The target is cytochrome C from candidate division NC10.

Target sequence: MTREEMGKILTNPVPVSQQSIENGRRLFEIYCALCHGTNAKGMGPVAVKFVPPPDLTLPFFAQKSDGYIYGTIRNGGPIMPAHGTVLAPKERWDIVNFLRSLQTQ

Starting nanobody (VHH), numbered sequentially along the chain: QVQLQESGGGLVQAGGSLRLSCAASGRSFSDYPMGWFRQAPGKEREFVAAISASGGKTYDADSVKGRFAISRDNAKNTVYLQMNSLKPEDTAVYYCAASLLKRIYPRERYYSYWGQGTQVTVSS

Folding the sequences together gives this model.
Amino acid sequence: MTREEMGKILTNPVPVSQQSIENGRRLFEIYCALCHGTNAKGMGPVAVKFVPPPDLTLPFFAQKSDGYIYGTIRNGGPIMPAHGTVLAPKERWDIVNFLRSLQTQ
Amino acid sequence: QVQLQESGGGLVQAGGSLRLSCAASGRSFSDYPMGWFRQAPGKEREFVAAISASGGKTYDADSVKGRFAISRDNAKNTVYLQMNSLKPEDTAVYYCAASLLKRIYPRERYYSYWGQGTQVTVSS
Repeated sequence: MTREEMGKILTNPVPVSQQSIENGRRLFEIYCALCHGTNAKGMGPVAVKFVPPPDLTLPFFAQKSDGYIYGTIRNGGPIMPAHGTVLAPKERWDIVNFLRSLQTQ
Repeated sequence: QVQLQESGGGLVQAGGSLRLSCAASGRSFSDYPMGWFRQAPGKEREFVAAISASGGKTYDADSVKGRFAISRDNAKNTVYLQMNSLKPEDTAVYYCAASLLKRIYPRERYYSYWGQGTQVTVSS
């Protein structure tokens, strides 16, 4: 299943709670922040050596569905590695909830 | 951590007006968007209106646009829904909700705290 298909089909079953956001933040720091930065703006310490990841807080990414973001974490993208084997389904949803907490209008 | 209590519901004639209030207790009311949702009998809960933390931006469902206005008073920790030109189709239990997210979402799954609801009944 592609991330586009997951974006159309999957509904995030994990309620947005302080606990979910905090777990998502912790997991993001462990698995994602090296490239994306702890604020998800694409300025992580590894990013200076490669093509920087995009700013995930911008409207383009805020408009992606929860399932699309989840599918990107699971399957990876053209440059981003897949994390489906290291993150359980609930953990991926917690990361989605954390990313939502960083996004503004 | 946030408790919400709606008030102001009741019975009103079609074409009339009501003002709903939602009192919030707990911390950080002014940090987060607030919304109103409604649920008619036998239907799923639907989005009505939302307001940003500062009160500077609002979003209204198409079905209520021009008739309902959401507002907030952060000094009183209260959000309001002014409902004008009421129709029988507006009959529902109205729920106040608070989000932990800074961006406004017109979908209930993004709201983390909910009041108990207040009944609004619009007669013909």

Nothing here has been measured: every structure and every effect on binding is a model's prediction.

The first step is K57->Y + S112->T, and this variant probably binds more strongly than the starting design. In the binder's CDR2, K57 only grazes the target's terminal Q105, whereas Y57 packs against it. In CDR3, T112 keeps the hydrogen bond that serine made to the backbone of target V16. The tyrosine's broader contact is a plausible source of the gain, though neither substitution is tested alone. Both carry forward into the new parent.

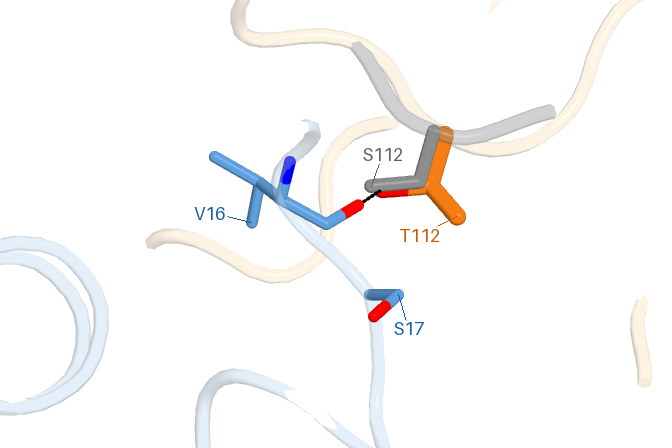
S112->T beside target V16 and S17, with the old side chain in gray, the new one in orange and target residues in blue. Each close-up shows one of several predicted models, with close polar atoms joined by dashes; the text goes by what most predictions agree on, which may be fewer bonds.

For R103->H, the model expects binding to fall sharply. The binder's R103, in CDR3, lies against target A62 and the tail residues Q103, T104 and Q105, and hydrogen-bonds to the T104 backbone. Histidine touches the same residues but trades that bond for others to target Q103 and Q105, while binder Y105 picks up contacts with target R100 and Q103. The contacts alone don't explain so large a drop. Arginine's reach or charge may matter, and the parent keeps it.

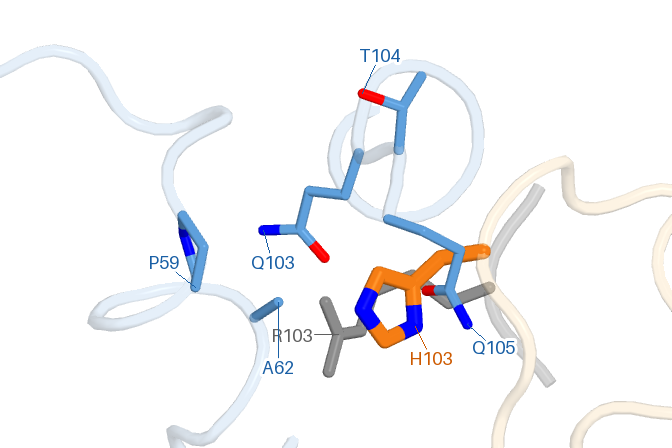
R103->H with target A62, Q103, T104 and Q105.

R109->V in the binder likely improves on the parent. This CDR3 arginine forms a salt bridge with target D66, packs and hydrogen-bonds against N12, and bonds to the backbones of N12 and V14. Valine gives all that up, instead packing on target V14 and P15 and making a backbone-to-backbone hydrogen bond with V16. A compact nonpolar side chain may let the binder settle more closely along this greasy stretch of target loop. V109 carries forward.

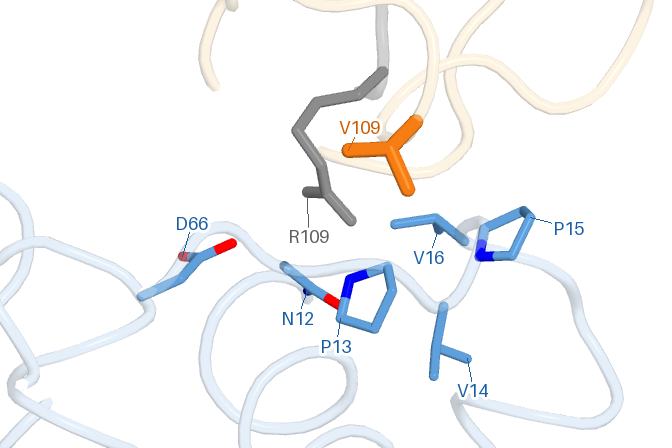
R109->V with the target loop from N12 to V16, and D66.

Under Y110->W + T112->Q, predicted affinity moves steeply downward. In the parent, binder Y110 packs on target D66 and hydrogen-bonds to it, and T112 bonds to the target's V16 backbone. The variant cannot be placed reliably on the target, so there are no new contacts to read. Tryptophan is bulkier and lacks tyrosine's hydroxyl, while glutamine holds its polar group farther out than threonine does. Either could disturb the fit, and neither is kept.

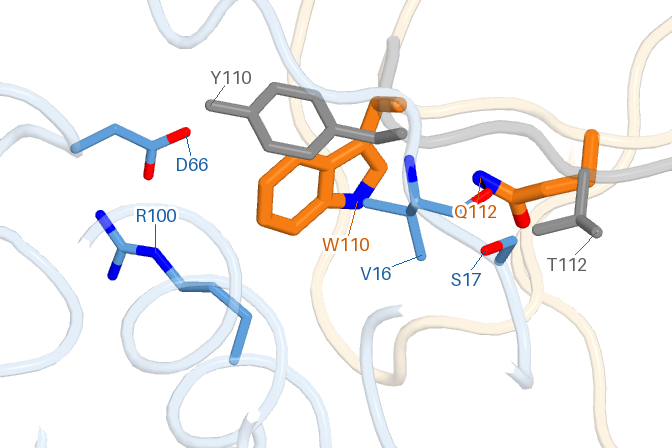
Y110->W + T112->Q with target V16, S17, D66 and R100.

The L101->S + T112->N variant probably binds far less strongly. Binder L101, in CDR3, packs against target V16, R100 and S101, spanning a loop and a helix. Serine offers little of leucine's nonpolar surface, and asparagine replaces the hydroxyl at binder position 112 with an amide. With no dependable structure for the complex, lost packing and a disrupted hydrogen bond both remain guesses. The parent stands.

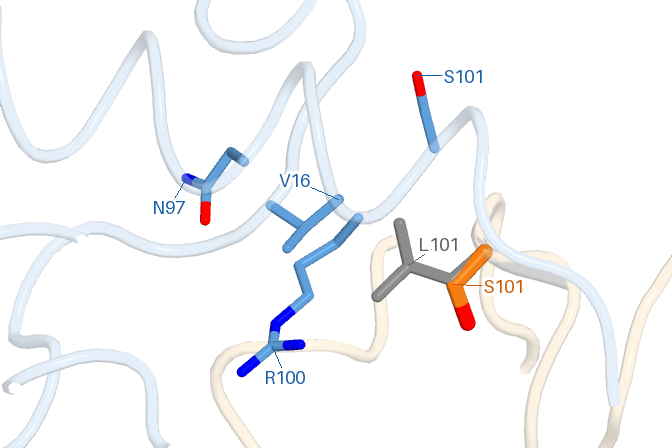
L101->S, with the variant overlaid on the parent's pose, near target V16, N97, R100 and S101.

For I104->K + Y105->E, binding is expected to drop a long way. Both positions are in CDR3: binder I104 uses its backbone to hydrogen-bond with target Q105, and binder Y105 just brushes target R100 and Q103. Glutamate might seem a natural partner for that arginine, but the model finds no convincing arrangement for the variant. Swapping two large hydrophobic residues for charged ones may upset the shape of the binder's loop. Both are discarded.

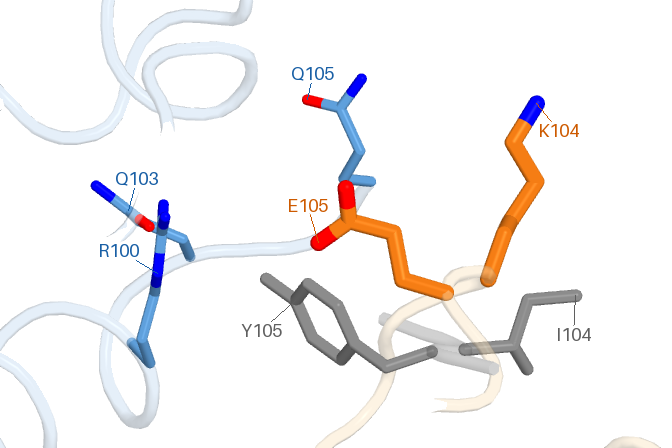
I104->K + Y105->E with target R100, Q103 and Q105.

R103->N likely makes a much poorer binder than the parent. Asparagine still packs on target T104 and Q105, but no longer reaches A62 or Q103. The hydrogen bond to the target's T104 backbone gives way to one with the Q105 backbone, and neighboring binder I104 loses its own bond to Q105. As with histidine, a shorter side chain without a firm positive charge seems unable to hold the target's tail as arginine does. R103 stays.

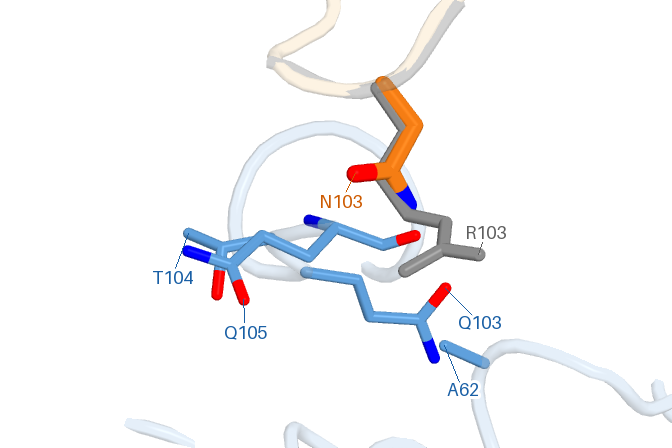
R103->N with target A62, Q103, T104 and Q105.

Under V109->I + Y110->K, the computed affinity moves upward. Binder I109 retains the backbone hydrogen bond with target V16, while its packing shifts from V14 and P15 to N12. Binder K110 replaces tyrosine's packing and hydrogen bond at target D66 with a salt bridge, restoring a charge pairing that left with R109. The lysine also sits near the like-charged target R100, a possible cost that the variant evidently absorbs. The credit can't be divided between the substitutions, and both join the parent.

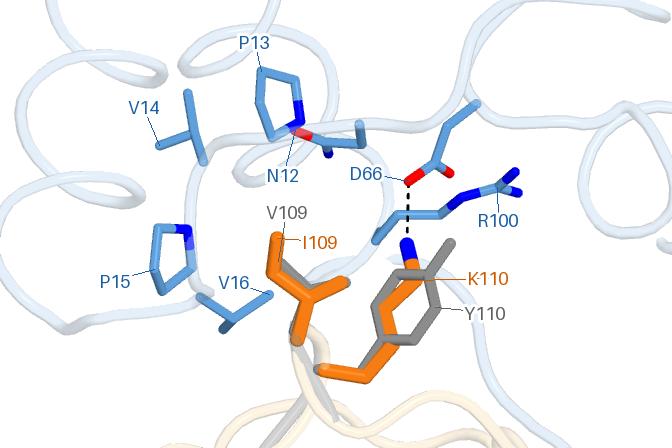
V109->I + Y110->K with target N12 through V16, D66 and R100.

The Y57->S + L101->A variant is predicted to bind much more weakly. Binder S57 has no lasting contact where tyrosine met target Q105, and binder A101 only skims target V16 and R100, where leucine packed against them and S101. The neighbors shift too. Binder L100 loses target S17, and binder R103 lets go of target T104 and bonds to the Q105 backbone instead. Binder K102 gains contacts with target R100 and S101, apparently too little to make up for shrinking two packing side chains. The parent is unchanged.

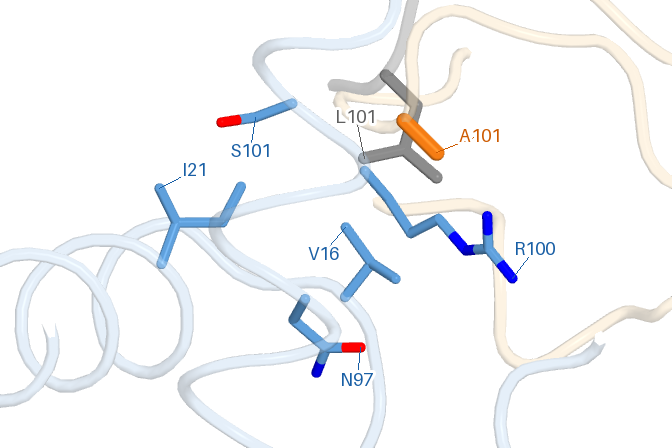
L101->A with target V16, I21, N97, R100 and S101.

For Y111->D + T112->D, the model expects a large fall in binding. In the parent's CDR3, Y111 makes only glancing contact with target V16, while T112 hydrogen-bonds to that residue's backbone. No trustworthy complex emerges for the variant. Adjacent negative charges would plausibly be costly against a valine and a stretch of backbone, and the tyrosine may also support the binder's own loop. Neither aspartate is retained.

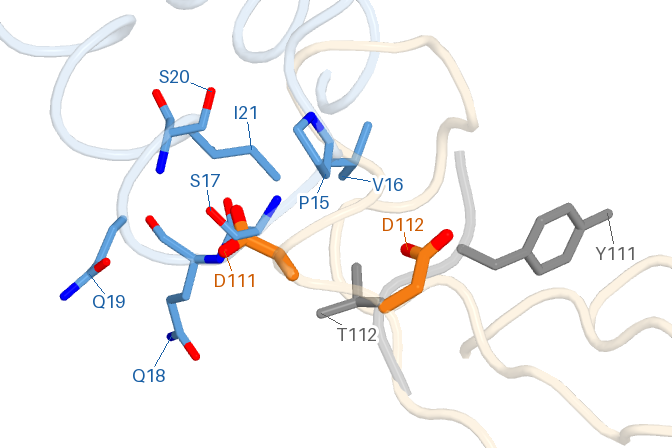
Y111->D + T112->D, with the variant overlaid on the parent's pose, beside target P15 through I21.

R103->T + I109->D likely leaves the binder far behind its parent. Threonine is much shorter than the arginine that spans target A62 and the tail. Aspartate puts a negative charge where isoleucine packs on target N12, in a position that has been within reach of the acidic D66. The variant's placement is too uncertain to confirm either problem, although the earlier single substitutions suggest that losing R103 could be enough. The pair is dropped.

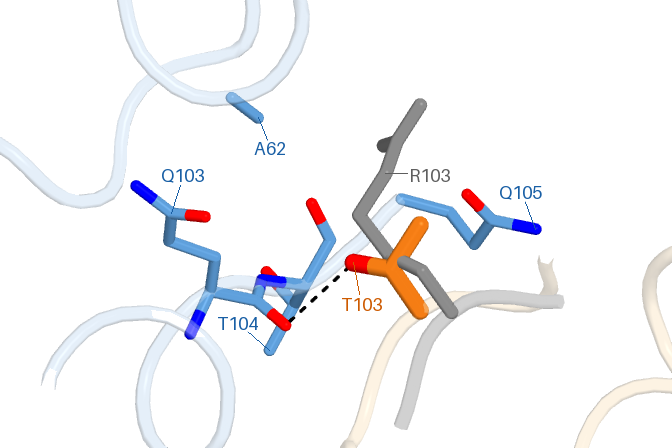
R103->T with target A62, Q103, T104 and Q105.

Under R103->E + I109->S, modelled affinity goes down sharply. Glutamate reverses the charge of the binder residue lying along the target's tail, and serine removes most of the surface that binder I109 presents to target N12. Serine could in principle keep the backbone bond with target V16, but there is no reliable structure to check. The two effects can't be separated, and the parent remains.

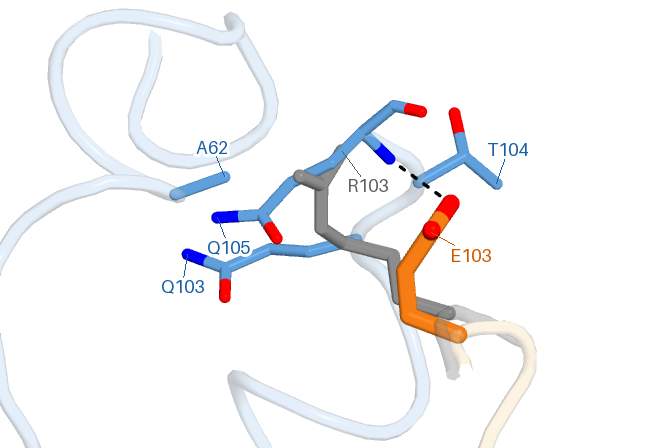
R103->E with target A62, Q103, T104 and Q105.

The L100->F + T112->L variant probably binds much less tightly. Binder L100, in CDR3, nestles against target S17, Q18 and I21, where a loop runs into a helix. Phenylalanine is still hydrophobic but is larger and more rigid, and leucine at binder position 112 has no hydroxyl to offer the target's V16 backbone. The model settles on no clear binding arrangement, so crowding and a lost hydrogen bond are only possibilities. Neither substitution carries forward.

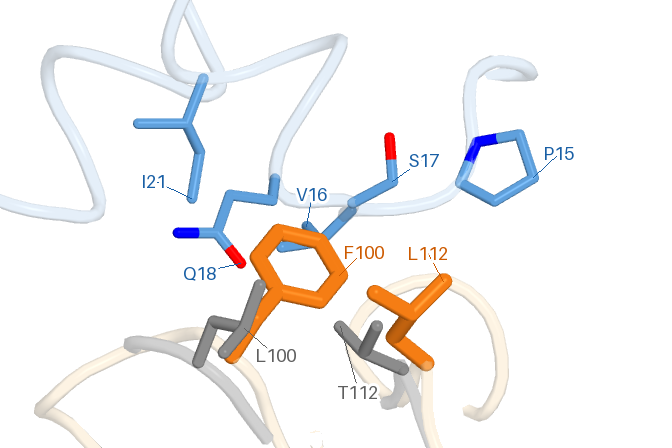
L100->F + T112->L, with the variant overlaid on the parent's pose, beside target P15 through Q18 and I21.

For Y113->D, binding is predicted to fall steeply. Binder Y113, at the end of CDR3, hardly meets target Q18, and aspartate makes no consistent target contact. The telling change is next door, where binder T112 now packs on target V16 but loses its hydrogen bond to the backbone. This suggests that the tyrosine helps hold its neighbor in position, and that a residue can matter with very little contact of its own. Y113 stays.

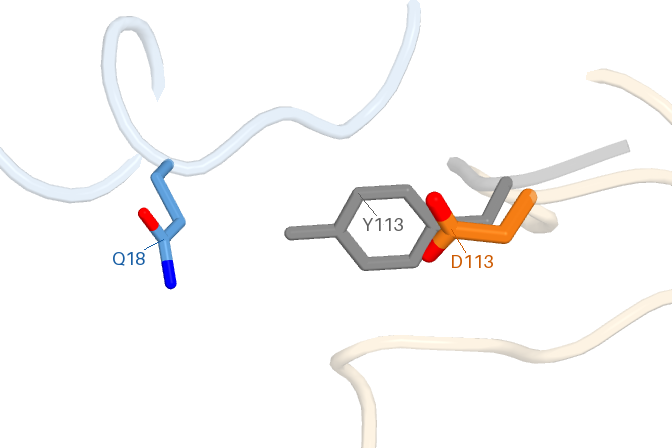
Y113->D beside target Q18.

I104->V in the binder is likely on par with the parent. Valine makes the same backbone hydrogen bond to target Q105 that isoleucine does. That bond needs no particular side-chain atom, and valine is also branched and hydrophobic, so trimming one carbon plausibly leaves the loop's shape intact. With no clear gain, the parent keeps I104.

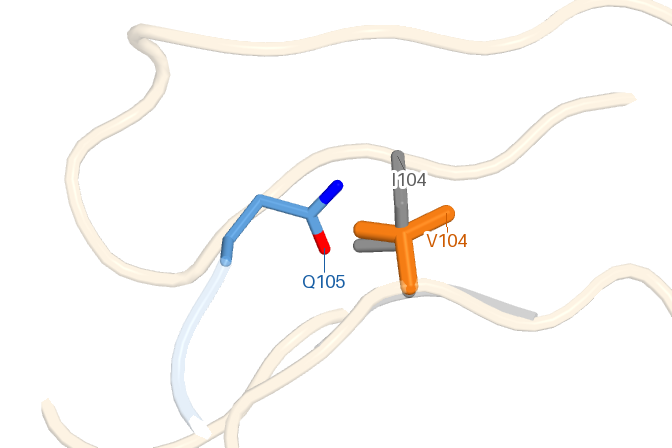
I104->V beside target Q105.

Under R103->H + K110->Y, the expected affinity moves far downward. The substitutions remove both the arginine along the target's tail and the lysine that pairs with target D66, and the resulting complex is too uncertain to interpret. Tyrosine at binder position 110 served in earlier parents, while histidine at 103 was very costly alone. Histidine is therefore the likelier culprit, though the lost salt bridge may add to the damage. Neither is adopted.

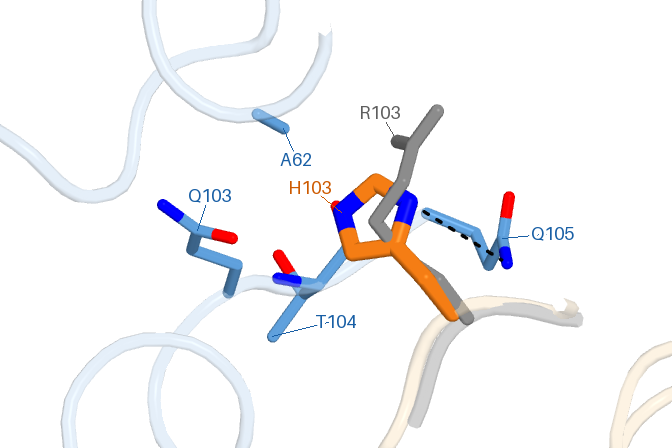
R103->H with target A62, Q103, T104 and Q105.

The L101->S + I109->E variant probably binds far more weakly. Serine strips away the leucine that packs on target V16, R100 and S101, and glutamate brings a negative charge to the position facing target N12. The model offers no credible placement. Both changes echo earlier unfavorable pairs, with a small residue at binder position 101 or an acidic one at 109, but neither is isolated. The parent stands.

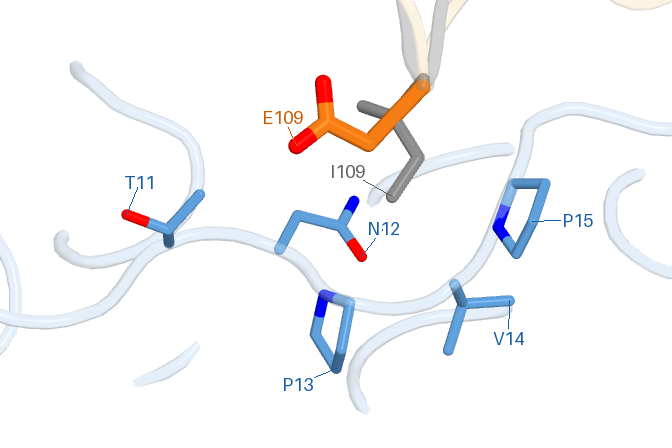
I109->E, with the variant overlaid on the parent's pose, beside target T11 through P15.

The best design overall comes from the eighth step and differs from the start by K57->Y + R109->I + Y110->K + S112->T. It is predicted to bind far better than the starting nanobody, with moderate confidence in the modelled interface.

Final sequence: QVQLQESGGGLVQAGGSLRLSCAASGRSFSDYPMGWFRQAPGKEREFVAAISASGGYTYDADSVKGRFAISRDNAKNTVYLQMNSLKPEDTAVYYCAASLLKRIYPREIKYTYWGQGTQVTVSS

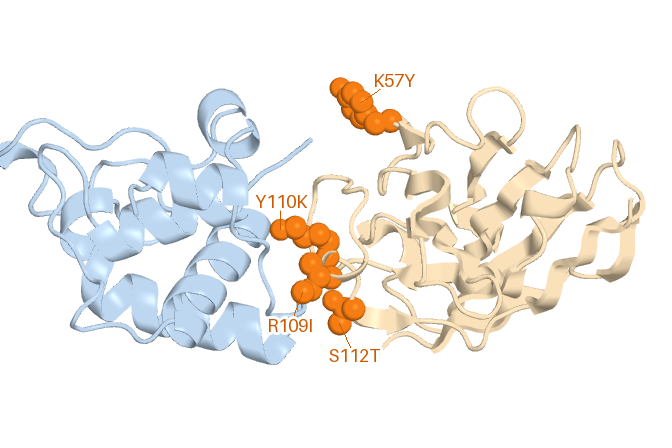
The whole final complex, with the target in pale blue, the binder in pale orange and the side chains that differ from the start as orange spheres.

The predictions favor a binder whose CDR3 grips both the target's N12 to S17 loop and its Q103 to Q105 tail. On the tail side, the clearest preference is for arginine at binder position 103, long enough to reach target A62 as well. Isoleucine or valine suits position 104, whose backbone bonds to target Q105, and the favored designs pack a CDR2 tyrosine at 57 against the same residue. Between tail and loop, they keep leucines at binder positions 100 and 101, covering target I21 and V16 respectively.

Along the target's loop, the predictions favor a branched hydrophobic residue at binder position 109 and a small hydroxyl side chain at 112, with both positions hydrogen-bonding to the V16 backbone. Target D66 is served by lysine at binder position 110, or by tyrosine in earlier designs, and tyrosine is worth keeping at 113. The changes to avoid are replacing R103, shrinking L101, putting larger residues at 112 and adding acidic side chains to CDR3. Apart from the single substitutions at 103 and 113, those warnings rest on paired changes, so they are less certain for any one position.